Engineer: The target is the 4-hydroxyphenylacetate 3-monooxygenase coupling protein from Maritimibacter.

Target sequence: MTTPDIDPALFRDAMSRLAASVNIITTEHDGTRRGCTATAVCSLSDTPASLIVCLNRGSSTGQLIQASGIVGVNLCDSADNDTAALFASKADDKFRPGMWDEGVVTGAPLLRSAVAGFEGRVVEAKAFGSHIIFIVEIVAVTVADQARAPLLYLNRAFGAFAAH

Starting binder: SEENERIIDELGRLLRRFQDEGDESPELVERIKALIFQLARNGAMSEFLDSQDGSVRRALRRFHDEHMEGDLLMDALPSEDEDDDDRRRR

Structure prediction before any mutation:
């Protein structure tokens, strides 16, 4: 017996229930910076320190990552929804002055307001369906000194965490 | 809310101009983006999607493909090949 077809609308509705942190994925190559907002980020290992990042195959950010081999992962603060919205659009000149640092190890753009920032190098990239899976070995980490609430995405809405 | 109803109505009208009239002026594009993210901030994106017919939802998908990036709307948008989303939700 073959696997039944999955209703795409039902699948998407179910996925909207999966709470996720909002990230801005960045890279730099030969003076060009690119970035996009993404929720498909998860930890992989701490030996070595590593993350998974998934981006659409058509993503200009993902294409530049393949060329540069470097990745910035920027966990947005709950107050960063305007920046998250900006990086979810195809716009020129998204890297506004005063908001970004160059990563000291890789040069990847790091968001000053982020709850946490990671610099990494791509150790593997694998296409699957519409997306590329990047395995990223982390080479630098920054964590905000003060308590900050991460920006979340759930039920197609921006939100913040509230503990029980 | 009354604010969300106004945003929903405006976004629907602007997406029809984008799709049906081929209006891709920078002002229209930026307004559509602003309304999309205002709905996400207000938690009203699902209400918008449920209130619109399939042609508007497909226009939103085309708008996303042309003017947006990343995965924030991927759990909301029909694929190009999807042909019955209006009727399946009823």
């Amino acid at each position: 017996m073959t696997t039944p077809d999955i209703d795409p609308a039902l699948f998407r509705d179910a996925m909207s229930r999966l709470a996720a942190s909002v990230n801005i994925i960045t890279t730099e190559h030969d003076g060009t910076r690119r970035g996009c907002t993404a929720t498909a980020v998860c930890s992989l290992s701490d030996t070595p320190a590593s993350l998974i990042v998934c981006l659409n195959r058509g993503s200009s950010t993902g294409q530049l990552i393949q060329a540069s081999g470097i990745v910035g992962v920027n966990l947005c603060d709950s107050a960063d929804n305007d920046t998250a919205a900006l990086f979810a659009s195809k716009a020129d000149d998204k890297f506004r002055p005063g908001m970004w640092d160059e990563g000291v190890v890789t040069g990847a753009p790091l968001l000053r307001s982020a709850v946490a920032g990671f610099e990494g190098r791509v150790v593997e990239a694998k296409a699957f369906g519409s997306h590329i899976i990047f395995i990223v070995e982390i080479v630098a980490v920054t964590v905000a000194d003060q308590a900050r609430a991460p920006l979340l995405y759930l039920n197609r809405a921006f939100g913040a965490f509230a503990a029980h | 809310s009354e604010e969300n109803e106004r945003i929903i109505d405006e976004l629907g009208r602007l997406l029809r101009r984008f799709q049906d009239e081929g209006d891709e002026s920078p002002e229209l594009v930026e307004r559509i983006k602003a309304l999309i993210f205002q709905l996400a901030r207000n938690g009203a994106m699902s209400e918008f999607l449920d209130s619109q017919d399939g042609s508007v939802r497909r226009a939103l998908r085309r708008f996303h493909d042309e003017h947006m990036e990343g995965d924030l709307l991927m759990d909301a948008l029909p694929s190009e090949d999807e042909d019955d989303d209006d009727r399946r939700r009823r």

Analyst: Every structure and binding verdict here comes from computation, not experiment.

Engineer: What does R41Q/E69N/R88E do to the binder?

Analyst: The predicted effect is strongly negative. Originally, R41 in helix 2 forms a salt bridge with target D82, loop residue E69 forms one with target K94, and R88 has no lasting contact. The variant cannot be placed reliably, so the cause is uncertain, and the start remains the running best.

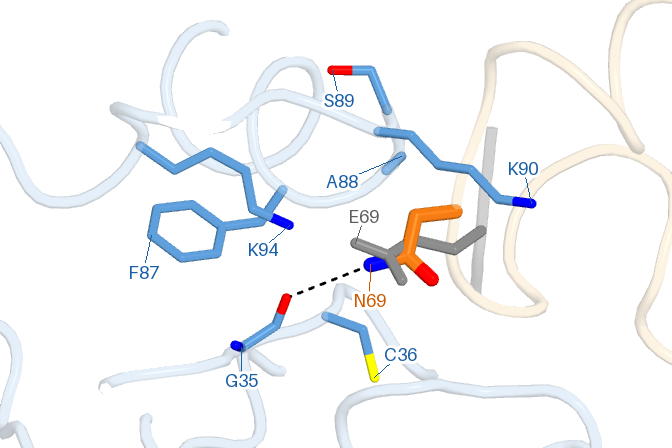
E69N near target A88, K90 and K94, with the old side chain gray, the new one orange and target residues blue. In every panel, a dashed line is a polar contact in that particular model; the text counts only contacts that most of the models share.

Engineer: And A40I/S46N/E66D?

Analyst: It ranks higher and becomes the running best. In helix 2, I40 keeps the backbone hydrogen bond to target F158 and extends its nonpolar contact to A157. In helix 3, N46 still bonds to target R156 and adds the N155 backbone. Position 66 stays peripheral, while binder F37 loses touch with F158. Either new contact could explain the gain.

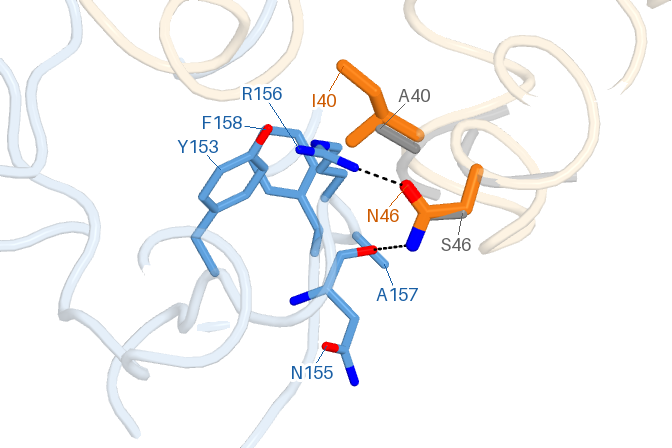
A40I and S46N beside target N155, R156, A157 and F158.

Engineer: What about D66E/D75N?

Analyst: Predicted binding is essentially unchanged, so neither replacement stays. Position 66 only grazes target K90 either way. Loop residue N75 gives up the salt bridge to target R156 and shifts from S16 to M15, but its backbone still bonds to R156. The charge seems dispensable.

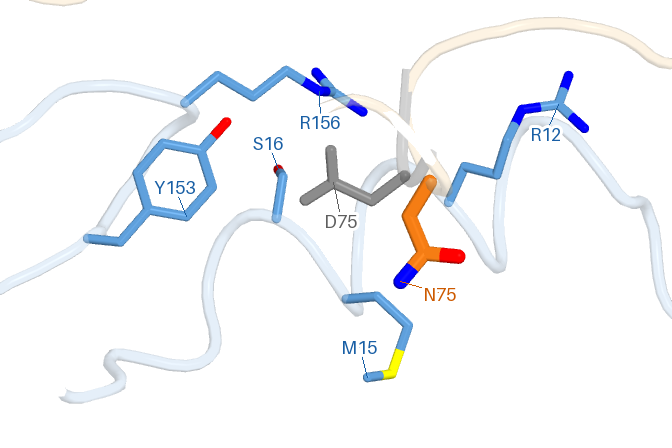
D75N with target M15, S16 and R156.

Engineer: How does M45Y/L72F fare?

Analyst: It is inferior by the score and is dropped. Y45 rests against target R156 as methionine did. Loop residue F72 keeps leucine's contacts with target T37, Y153 and F158, adding T39 and A88. However, binder D71 loses its hydrogen bonds to T39, so the ring may crowd its neighbor.

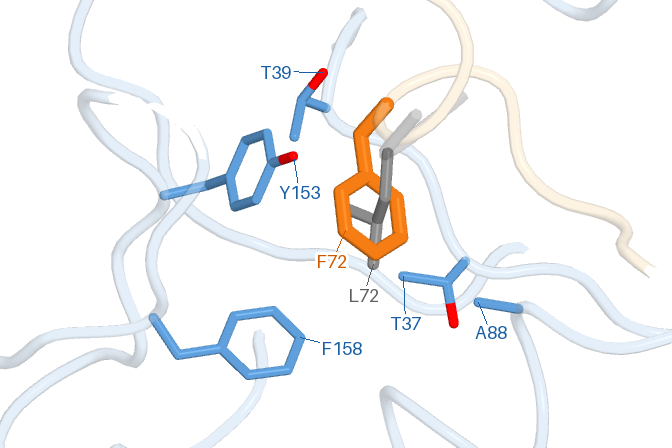
L72F among target T37, T39, A88, Y153 and F158.

Engineer: Take F37Y/M45E/E69D.

Analyst: This is predicted to diminish binding sharply. In the running best, F37 covers target A85 and A88, M45 lies along R156, and E69 reaches K94. The variant adds polarity to the first two positions and shortens the third, but without a trustworthy placement, none can be singled out.

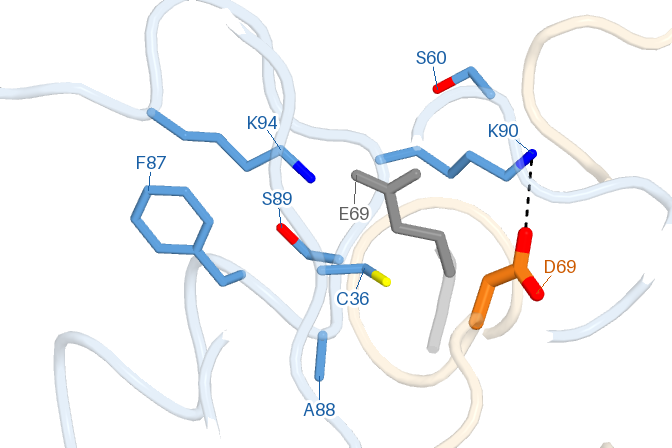
E69D near target A88, S89, K90 and K94.

Engineer: And F37I/A76V/E82M?

Analyst: It ranks lower. I37 still touches target A85 but no longer A88. Loop residue V76 meets target R156 as alanine did, while M82 abandons glutamate's contact with target P8 and salt bridge to R12. Losing the ring's broad surface is a plausible cause.

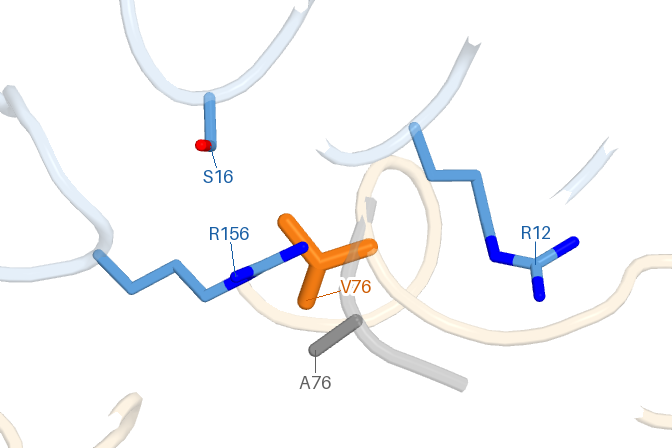
A76V near target R12, S16 and R156.

Engineer: What happens with D66R/E82D?

Analyst: The score hardly moves, and the running best stands. Position 66 stays marginal even with its charge reversed. D82 loses target P8 and R12, suggesting that this salt bridge contributes little.

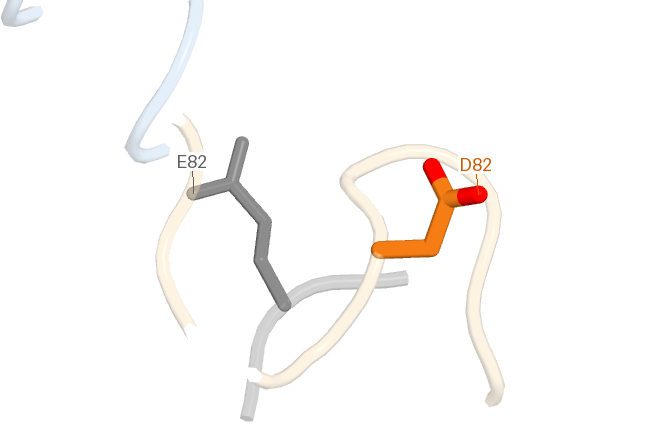
E82D, with the old binder laid onto the new pose and no target residue close enough to draw.

Engineer: How about I40M/R41S/G43I?

Analyst: Expect much reduced affinity. M40 keeps target F158 but trades A157 for Y153, and loop residue I43 now leans on A157. S41 loses the salt bridge to target D82, and binder L72 loses its backbone bond to Y153. The added bulk may unsettle this patch, though the replacements cannot be separated.

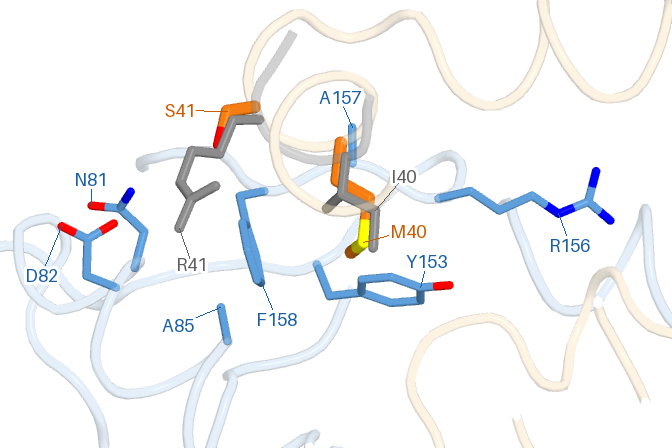
I40M and R41S near target N81, D82, Y153, A157 and F158.

Engineer: And R41N/H67Y?

Analyst: The predicted effect is neutral, so neither is kept. N41 hydrogen-bonds to target N81 instead of pairing with D82, which may compensate. Y67 in helix 4 retains histidine's bond to target K90, a backbone interaction that needs no particular side chain.

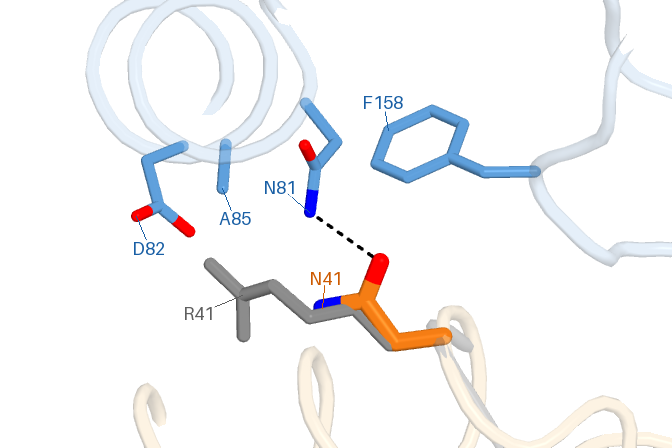
R41N beside target N81 and D82.

Engineer: What does K33H/M74E do?

Analyst: It is predicted to boost binding and becomes the running best. In helix 2, H33 keeps target S89, adds A88, and hydrogen-bonds to the backbone of A85 instead of K90. In the loop, M74 only brushed target R12, whereas E74's carboxylate bonds to N56 and H131. Binder F37 also regains F158, and E69 exchanges C36 contact for a bond to S60. Both replacements plausibly help.

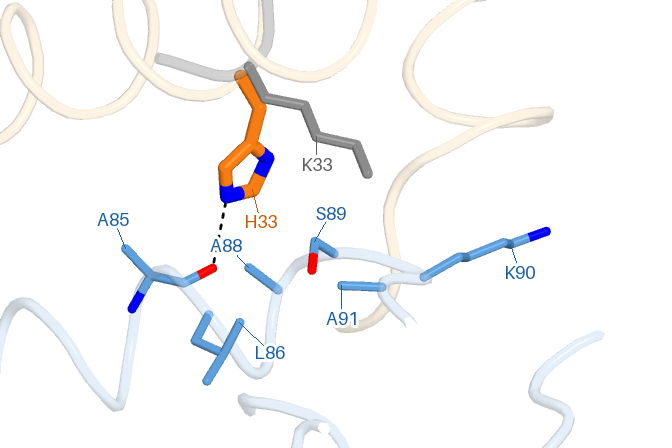
K33H near target A85, A88, S89 and K90.

Engineer: What about I40V/E74D/A76I?

Analyst: The variant ranks lower and is set aside. V40 and I76 keep their predecessors' partners, target A157 and F158 for one and R156 for the other. D74 loses its hydrogen bonds to target N56 and H131, probably because aspartate is a carbon too short.

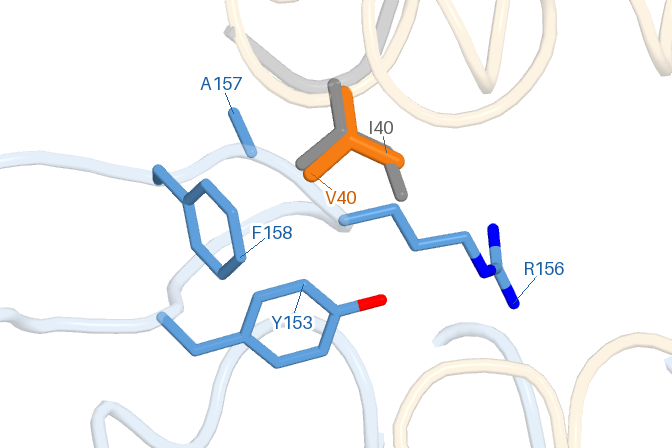
I40V beside target A157 and F158.

Engineer: And N46D/L72I/D75N?

Analyst: It scores about level, leaving the running best in place. D46 replaces hydrogen bonds to target N155 and R156 with a salt bridge to R156, just as N75 surrenders its own. I72 preserves leucine's contacts, consistent with a site suited to medium aliphatic side chains.

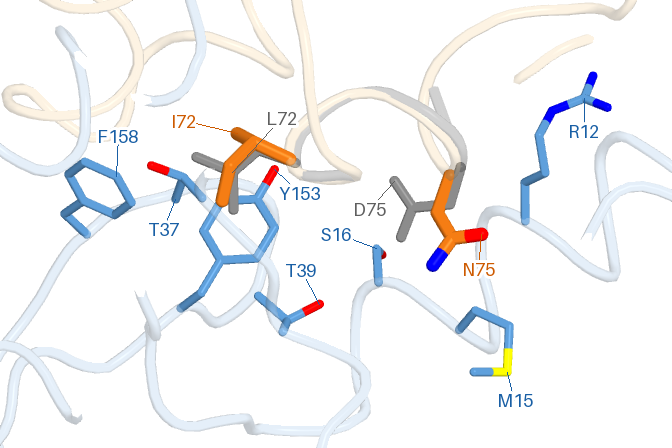
L72I and D75N with target M15, S16, T37, Y153 and F158.

Engineer: How does R41M/G70R/D75S compare?

Analyst: It is far inferior by the score. M41 touches target N81 but loses its polar bonds to N81 and D82. R70 puts a long side chain against target N56 where the loop had glycine. S75 loses both the salt bridge and the backbone bond to target R156. Binder D65 and H67 also release K90, hinting at a wider rearrangement.

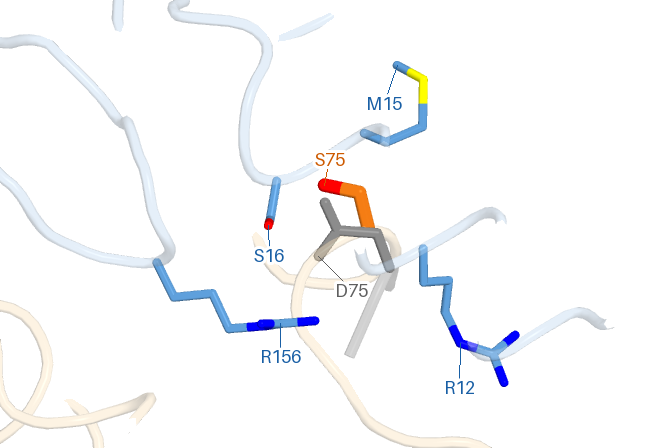
D75S near target M15, S16 and R156.

Engineer: Take F37Q/E69M.

Analyst: The predicted effect is negative. Q37 retains target A85 but loses A88 and F158. M69 keeps the backbone bond to A88, yet cannot pair with K94 and loses the bond to S60. A polar group now faces a nonpolar patch, and the reverse, so either could be costly.

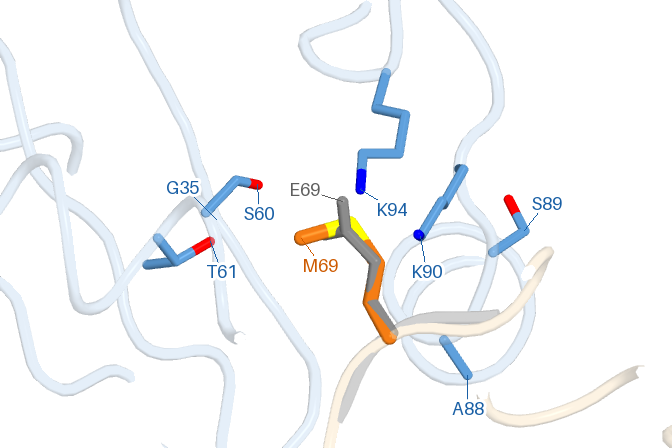
E69M among target S60, A88, K90 and K94.

Engineer: And I40A/D71N/E82K?

Analyst: It ranks far lower. A40 keeps only its backbone bond to target F158. N71 still bonds to target T37 and T39 but swaps the backbone of target A40 for that of C54, and K82 leaves R12. Since position 82 seemed tolerant, I suspect the lost packing at 40 or lost charge at 71; carboxylates suit backbone NH groups.

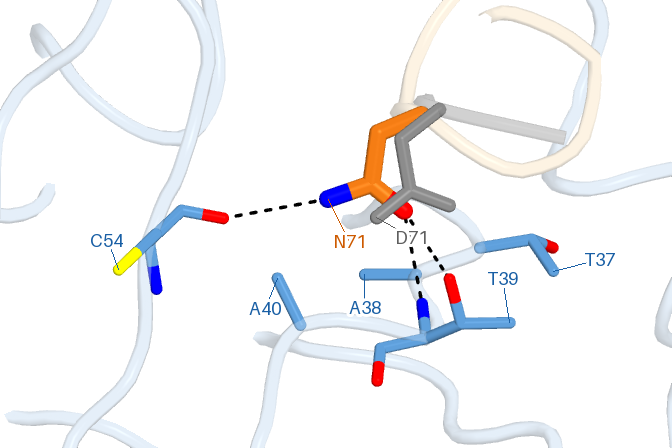
D71N with target T37, T39, A40 and C54.

Engineer: What about M68T/L72S?

Analyst: It is expected to reduce affinity greatly. Loop position 68 is marginal before and after. S72 leaves target T37, Y153 and F158 for T39 and A40, losing the backbone bond to Y153, and binder D65 and H67 release K90. Serine is probably too small and polar to anchor the loop.

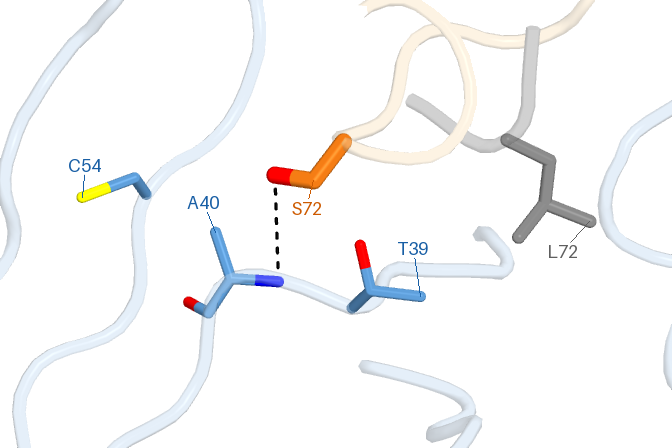
L72S near target T39, A40 and C54, with the old binder laid onto the new pose.

Engineer: Which design is best overall?

Analyst: The one carrying K33H/A40I/S46N/E66D/M74E, which ranks far above the start and has a confidently predicted interface.

Its sequence: SEENERIIDELGRLLRRFQDEGDESPELVERIHALIFQLIRNGAMNEFLDSQDGSVRRALRRFHDDHMEGDLLEDALPSEDEDDDDRRRR

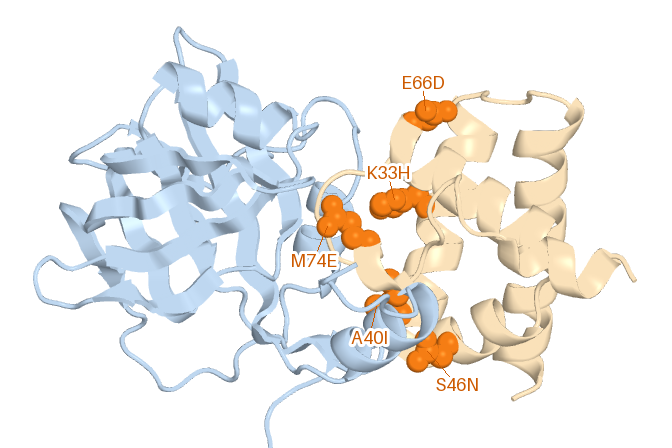
The final complex, target pale blue and binder pale orange, with side chains that differ from the start as orange spheres.

Engineer: So what does this target want from a binder?

Analyst: The predictions favor nonpolar side chains around target F158: phenylalanine at binder position 37, isoleucine at 40, and leucine or isoleucine at 72. They also favor acids in the loop, with E69 reaching target K94 and S60, D71 bonding around T39, and E74 reaching N56 and H131.

Histidine at 33 fits against target A85 and S89, arginine or asparagine at 41 serves N81 and D82, and asparagine or aspartate at 46 and 75 suits R156. Positions 66, 67 and 82 appear tolerant.

Lower-ranking variants argue against polar replacements at 37 and 72, shortening 40, 69 or 74, neutralizing 69 or 71, and adding bulk at 43, 70 or 72. Because replacements came in groups, each of these preferences is an inference.